Client: What is the target?

Consultant: A protein that binds cyclic diguanosine monophosphate, a bacterial signalling molecule. The binder is a nanobody.

Client: These are the starting sequences.

Target: MSQQPAERRRFTRIAFDARTELGQGQSIWPVKLIDLSLKGLLIERPEPWLGDAQQDFSVEIHLTDEVEIKMDVQLTHQERGQLGFVCRHISLESIERLRRLIEFNLGDPQELERELGALIEV

Nanobody: QVQLVESGGGLVQAGGSLRLSCAASGFTFSEYIVAWYRQAPGKEREWVAAINVEIDETKYADSVKGRFTISRDNAKNTVYLQMNSLKPEDTAVYYCYVSRSGKYWGQGTQVTVSA

Predicted structure:
Amino acid sequence: MSQQPAERRRFTRIAFDARTELGQGQSIWPVKLIDLSLKGLLIERPEPWLGDAQQDFSVEIHLTDEVEIKMDVQLTHQERGQLGFVCRHISLESIERLRRLIEFNLGDPQELERELGALIEV
Amino acid sequence: QVQLVESGGGLVQAGGSLRLSCAASGFTFSEYIVAWYRQAPGKEREWVAAINVEIDETKYADSVKGRFTISRDNAKNTVYLQMNSLKPEDTAVYYCYVSRSGKYWGQGTQVTVSA
Repeated sequence: MSQQPAERRRFTRIAFDARTELGQGQSIWPVKLIDLSLKGLLIERPEPWLGDAQQDFSVEIHLTDEVEIKMDVQLTHQERGQLGFVCRHISLESIERLRRLIEFNLGDPQELERELGALIEV
Repeated sequence: QVQLVESGGGLVQAGGSLRLSCAASGFTFSEYIVAWYRQAPGKEREWVAAINVEIDETKYADSVKGRFTISRDNAKNTVYLQMNSLKPEDTAVYYCYVSRSGKYWGQGTQVTVSA
């Protein structure tokens, strides 16, 4: 069982703007991505917001026309018109892309290795 | 074994251009971040440019923005650094670098920019 962040974040967030779609059942919302980490993401709440917070969502982040990151995510908080999600499932291909994206945007590779270790504990 | 081999260095007058190449063997660049570093005599190695090869995303140190361009040719498993408007301050040994599951450096290629 993981030791979740108690007082401070365990995962570096990067500010990142890419075409992002949030899905639930047959609903698909184009959303504005605010930040991204190995553990999850933050988006602006779409208006109108019709998502069912008690059910999981899918996320597609399009890095290019042919390269994307896909995740199954759970809504964990809503504040100030923003929705925060935690990743519940991610393929090996998508997590490797996410790792490279975060590494590329970080100045400290040692911090990324620490974050990957913490993610495995979850 | 993973190897990185830099080439394309040389002597050039200020304002001139050079194109450095980094060829990889033992692995394929397409799923890696590749960077160029440089080290001038008596100084610490400093970052110059990087590319996330799969998505062709690039970034540059402030000192080289607008003058240097990093690019790749996946068919040749090679990353390039096009250096334009070279200055004497660009004189250094240039190293290719890959970081994933380990740290891999090339042997370096000397770039010398004369007044």

Where do they meet?

Consultant: Mainly at a target helix bearing R97, R100, E103 and F104, beside strand residues L63, T64 and V67. The nanobody's CDR1 and CDR2 loops make the contacts. Numbering is sequential along each chain, with no antibody scheme. All structures and binding effects here are computed, not measured.

Client: Our first reference is the starting design. Is E54T/T58Q predicted to be enhancing, neutral or detrimental?

Consultant: Detrimental. In CDR2, E54 forms salt bridges with target R97 and R100. Threonine still touches target V67 but cannot pair with the arginines, while position 58 only grazes target F104 either way. The nanobody shifts, its E31 takes over those arginines, and its I55 loses target T64 and V67. The lost charge and packing probably both matter.

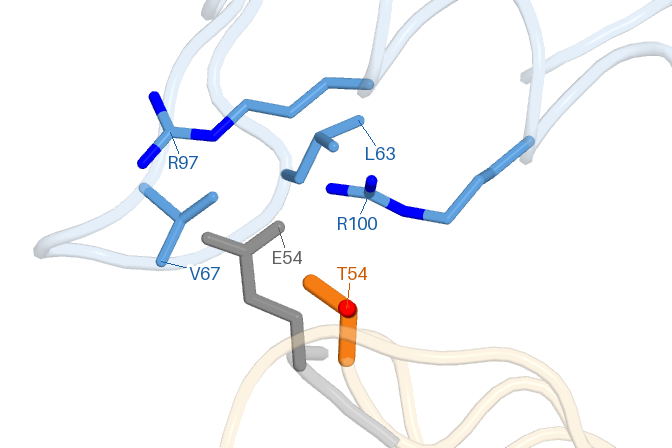
E54T near target L63, V67, R97 and R100, with the old side chain gray, the new one orange and target residues blue. Only one of the repeated predictions is pictured each time, with dashes for its possible hydrogen bonds; the text goes by what most predictions agree on, which may be fewer bonds.

Client: Does I51L/R100I strengthen or weaken the modelled complex?

Consultant: It weakens it. Position 51 in CDR2 stays marginal. In CDR3, R100 has no lasting contact, whereas isoleucine's backbone hydrogen-bonds to target R99. Other contacts appear, though the nanobody's I33 loses target E103. These changes don't readily explain the decline.

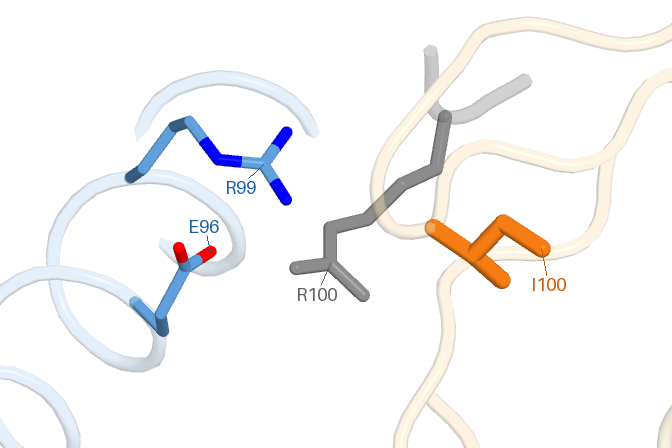
Nanobody R100I near target E96 and R99.

Client: Suppose I51S/T58I/R100F were present. Would you expect a poorer binder?

Consultant: Yes, far poorer. No reliable binding arrangement emerges. None of the original residues makes much contact, so the cause is unclear. Serine at 51 might undermine CDR2 from within, but that is conjecture.

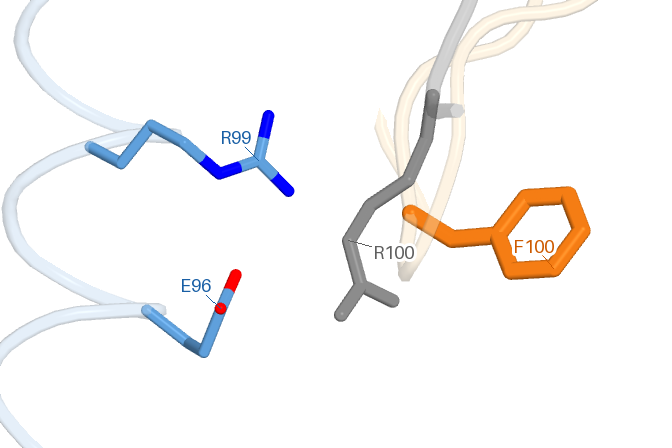
Nanobody R100F near target E96 and R99.

Client: Does I55H/E57D sacrifice predicted binding strength?

Consultant: Yes, a great deal, and the nanobody can no longer be placed with confidence. In CDR2, I55 nestles against target L63, T64 and V67, and E57 lies against target F104. Polar histidine may suit that largely greasy patch badly, and aspartate has less reach than glutamate.

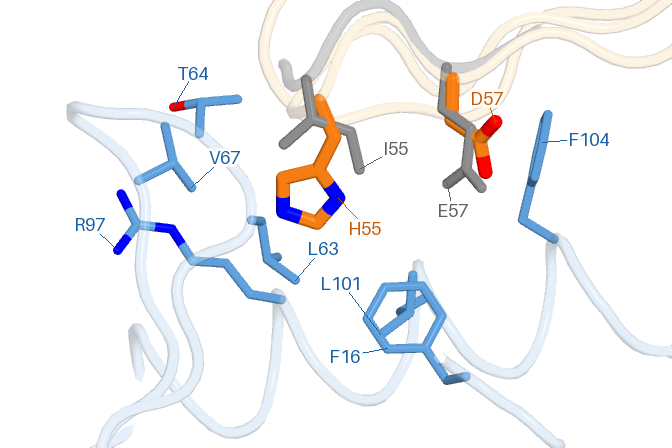
I55H/E57D laid onto the reference pose, near target L63, T64, V67 and F104.

Client: What is your best estimate for Y32L/A50V: stronger, weaker or preserved binding?

Consultant: Preserved, by this estimate, so the reference stays. Position 32 in CDR1 only brushes target R100 either way. At 50 in CDR2, valine keeps alanine's contact with target F104 and reaches G107. The nanobody's framework gains contacts with target D108 and P109, but its I33 loses F104, perhaps cancelling the benefit.

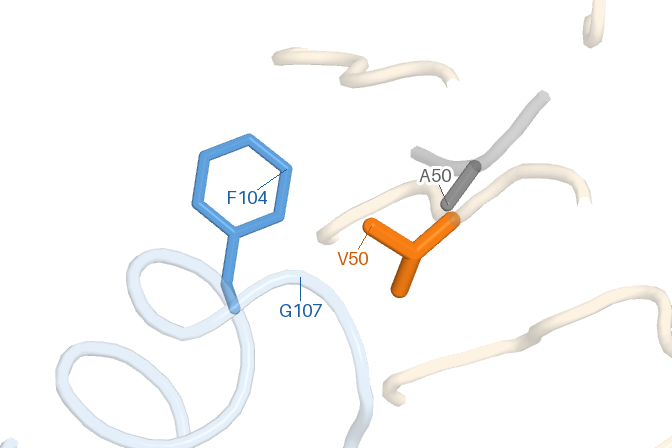
A50V near target F104 and G107.

Client: Claim: E31K/R100G binds better than the reference. Agree or disagree?

Consultant: Agree, as a prediction, and it becomes the reference. In CDR1, lysine 31 keeps the backbone hydrogen bond to target R100 and adds a salt bridge with target E93. Glycine 100, like the arginine before it, has no persistent contact, but neighbouring S99 now hydrogen-bonds to target E103. The new charge pair is a plausible cause, although a more flexible CDR3 could contribute.

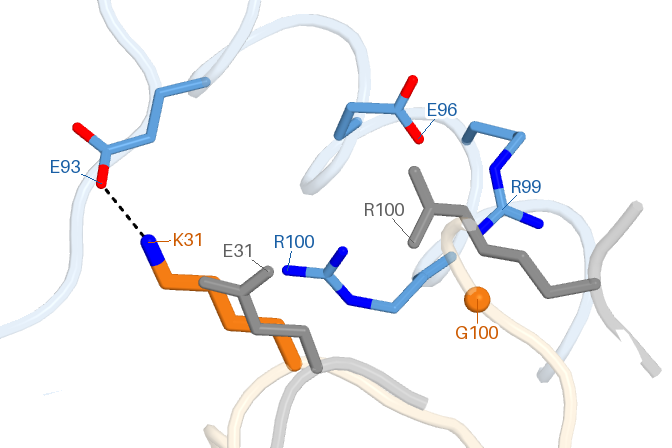
E31K/R100G near target E93, E96, R99 and R100.

Client: How would you classify the computed effect of Y32Q/I33L/N52Y on affinity?

Consultant: Enhancing, so these substitutions are carried forward too. In CDR2, N52 touches only target F104. Tyrosine spreads across target R100, L101 and F104 and hydrogen-bonds to the backbone of R97, a natural use of a ring with a polar tip. Leucine 33 keeps isoleucine's contacts with target R100, E103 and F104, and position 32 stays peripheral.

The pose moves: the nanobody's Y37, Y97 and S99 gain contacts with target G107, P109 and R99 respectively, while its E54 loses the salt bridge to target R100 and its K59 the hydrogen bond to F104. Tyrosine looks the likeliest contributor, but no trial isolates it.

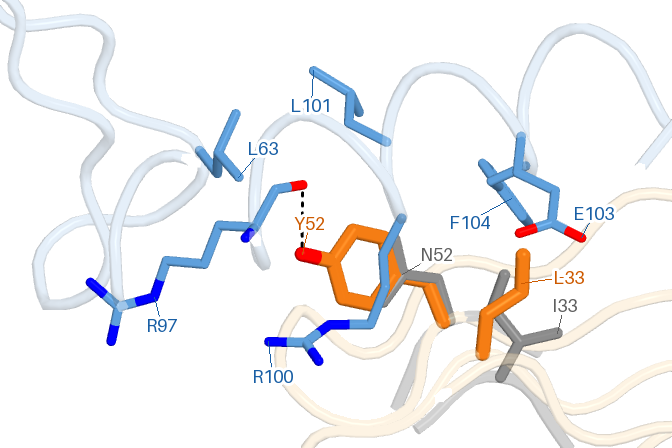
N52Y and I33L near target R97, R100, L101, E103 and F104.

Client: Does S99E/K103H make the predicted complex stronger or weaker?

Consultant: Much weaker, with no dependable pose. In CDR3, S99 hydrogen-bonds to target R99 and E103. The nanobody's K103 pairs with target E103 and rests against P109 and E113, though close to the positive R99. Glutamate at 99 could repel target E103 just as histidine gives up the salt bridge.

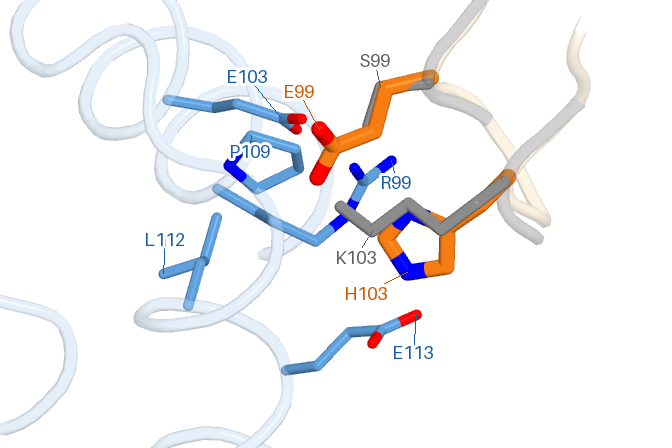
S99E/K103H laid onto the reference pose, near target R99, E103, P109 and E113.

Client: With I55T/K103H instead, would the nanobody be a poorer binder?

Consultant: Yes, far poorer in the prediction, again without a trustworthy pose. Threonine offers less hydrophobic surface to target L63 and V67 than isoleucine does. Histidine 103 is shared with the previous trial, so either substitution could be responsible.

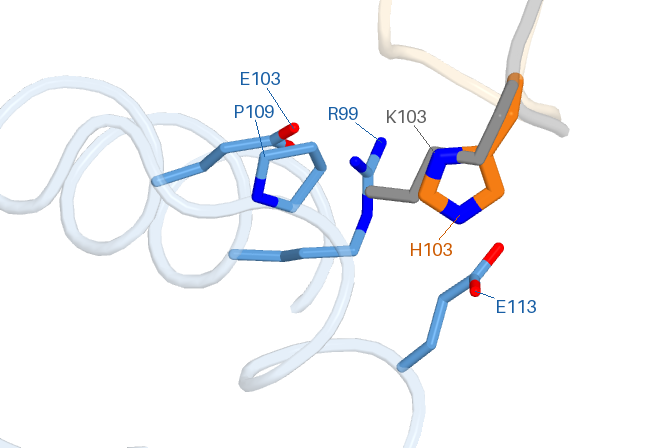
K103H laid onto the reference pose, near target R99, E103, P109 and E113.

Client: Does F29I/K103G cost binding strength?

Consultant: No, predicted strength improves, and this is the new reference. Position 29 in CDR1 makes no regular contact before or after. Glycine 103 gives up all of lysine's contacts, and the nanobody's G100 loses a backbone hydrogen bond to target R99. Relief of repulsion near that arginine, or altered loop shape, might explain the gain. The lysine's salt bridge appears dispensable here, so its loss alone is an unlikely explanation for the histidine variants.

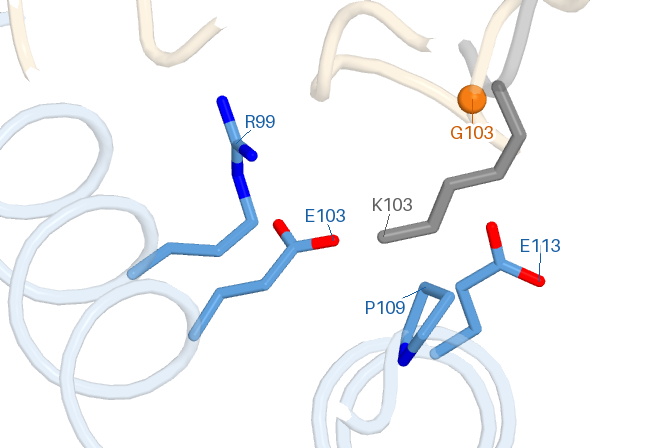
K103G near target R99, E103, P109 and E113.

Client: Would you estimate that K59M/S99V strengthens, weakens or preserves binding?

Consultant: Weakens it greatly, by this estimate, leaving the pose uncertain. K59, at the end of CDR2, leans on target F104, while S99 now just skims target R99, R100 and E103. Both replacements are hydrophobic, and branched valine may fit poorly beside those charged side chains.

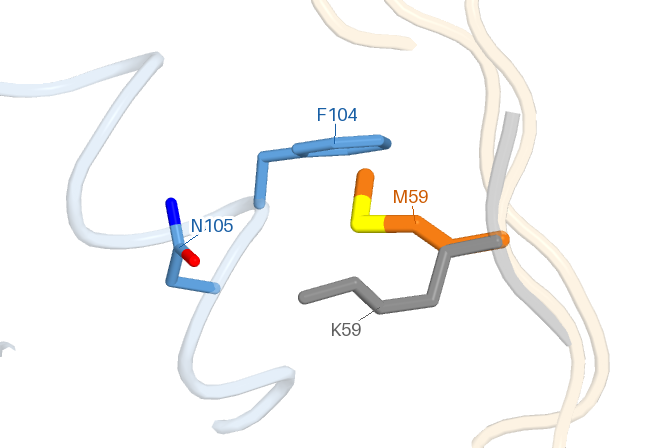
K59M laid onto the reference pose, near target F104 and N105.

Client: I claim K59T/G100W is a better binder than the reference. Do you agree?

Consultant: I disagree; it is predicted to bind far worse. Threonine 59 still touches target F104. Tryptophan 100 finds no stable partner where glycine lightly touched target R99, and the nanobody shifts. Bulk may disturb CDR3, but the contacts hardly explain so large a drop.

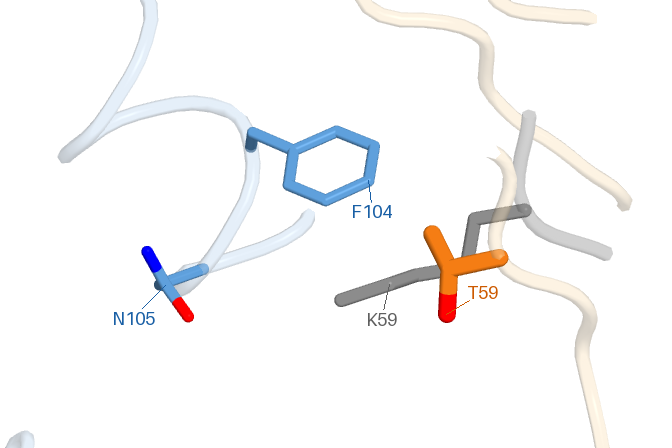
K59T near target F104 and N105.

Client: Is K59Q/S99W enhancing, neutral or detrimental?

Consultant: Strongly detrimental, by prediction, with no convincing pose. Tryptophan may crowd the target helix where serine fits. Glutamine also removes the charge of K59 beside target F104. Every replacement of K59 has fared badly, but always alongside a CDR3 substitution, so the blame cannot be divided.

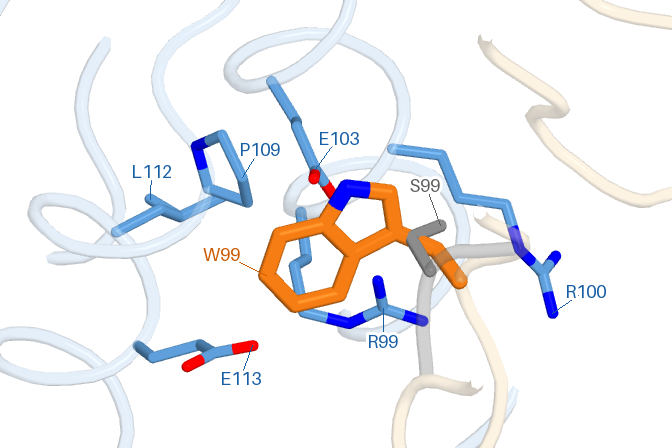
S99W laid onto the reference pose, near target R99, R100, E103 and P109.

Client: Does Y52R/G100R strengthen or weaken the complex?

Consultant: It weakens the computed complex severely, and no pose is credible. Arginine 52 replaces the ring lying on target L101 and F104, and would bring positive charge near target R97 and R100. Arginine 100 was compatible with a pose in earlier designs, which points more towards position 52.

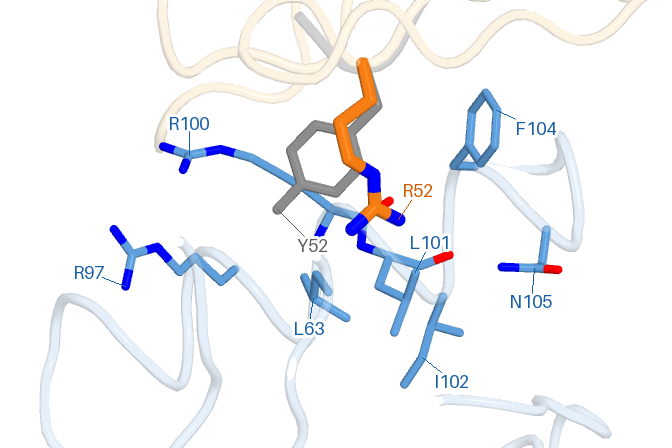
Y52R laid onto the reference pose, near target R97, R100, L101 and F104.

Client: Suppose we had Q32R/T58I. Would binding be poorer?

Consultant: Yes, predicted binding is poorer. In this reference, Q32 hydrogen-bonds to target R100. Arginine replaces that bond with a close approach of like charges. Position 58 remains at the fringe of target F104, so repulsion is the more evident explanation.

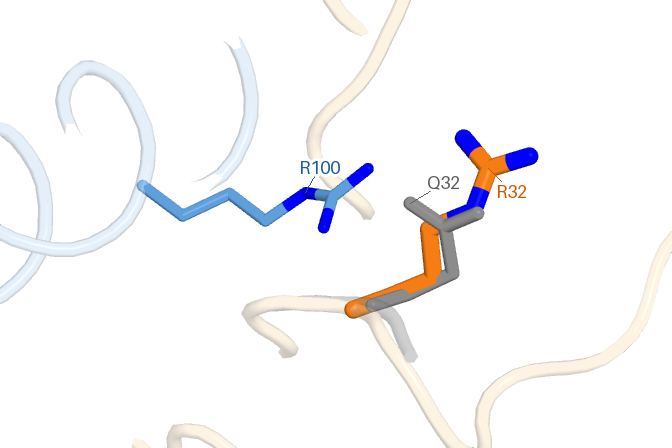
Q32R near target R100.

Client: Does K31N/Y97F/G102D sacrifice binding strength?

Consultant: Yes, some modelled strength is lost. Asparagine 31 keeps the backbone bond to target R100 and avoids lysine's proximity to target R97, but loses the salt bridge with E93. At 97, just before the CDR3 loop's tip, phenylalanine contacts target Q110 where tyrosine met P109. Aspartate 102 loses glycine's faint contact with target E113, which could repel it. Each might contribute.

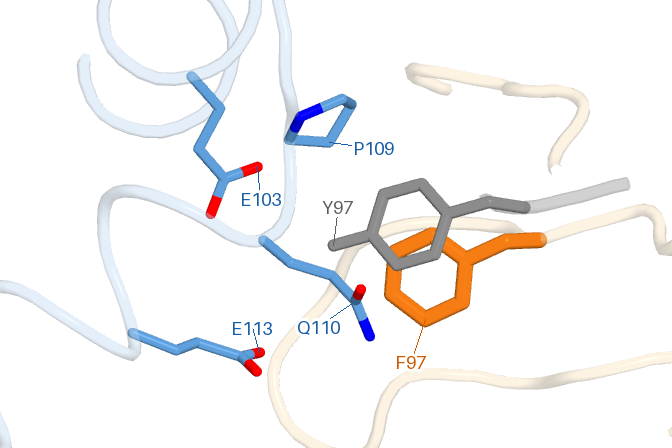
Y97F near target E103, P109, Q110 and E113.

Client: Which design comes out best overall?

Consultant: The one carrying F29I/E31K/Y32Q/I33L/N52Y/R100G/K103G. It is predicted to bind far better than the start, with a confidently modelled interface.

Its sequence: QVQLVESGGGLVQAGGSLRLSCAASGFTISKQLVAWYRQAPGKEREWVAAIYVEIDETKYADSVKGRFTISRDNAKNTVYLQMNSLKPEDTAVYYCYVSGSGGYWGQGTQVTVSA

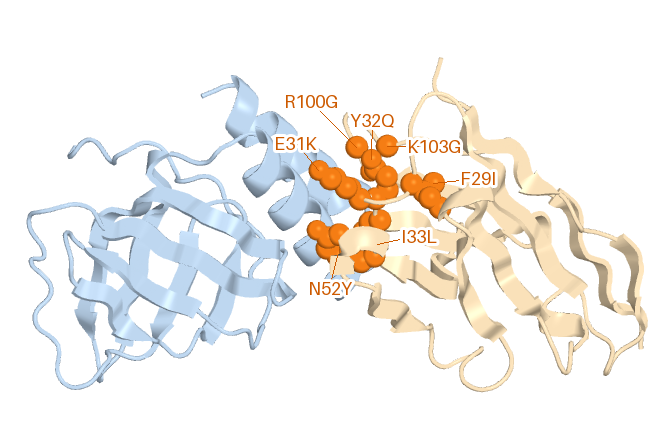
The final complex, with the target pale blue, the nanobody pale orange and side chains that differ from the start as orange spheres.

Client: What does this target want from a binder?

Consultant: The predictions favor surrounding target F104 with nanobody L33, A50, Y52, E57 and K59, with the aromatic Y52 also covering target R100 and L101. They favor a hydrophobic residue at 55 against target L63 and V67, and tyrosines at 37 and 97 against target P109.

Polar partners need to match locally: a positive residue at 31 for target E93, an acid at 54 for target R97, and a neutral hydrogen-bonding residue at 32 for target R100. In CDR3, small residues at 99, 100, 102 and 103 fare best.

They disfavor arginine at 32 or 52, polar residues at 55 and bulk in that stretch of CDR3, and give no support for replacing K59. Since every trial combines substitutions, these preferences remain inferences.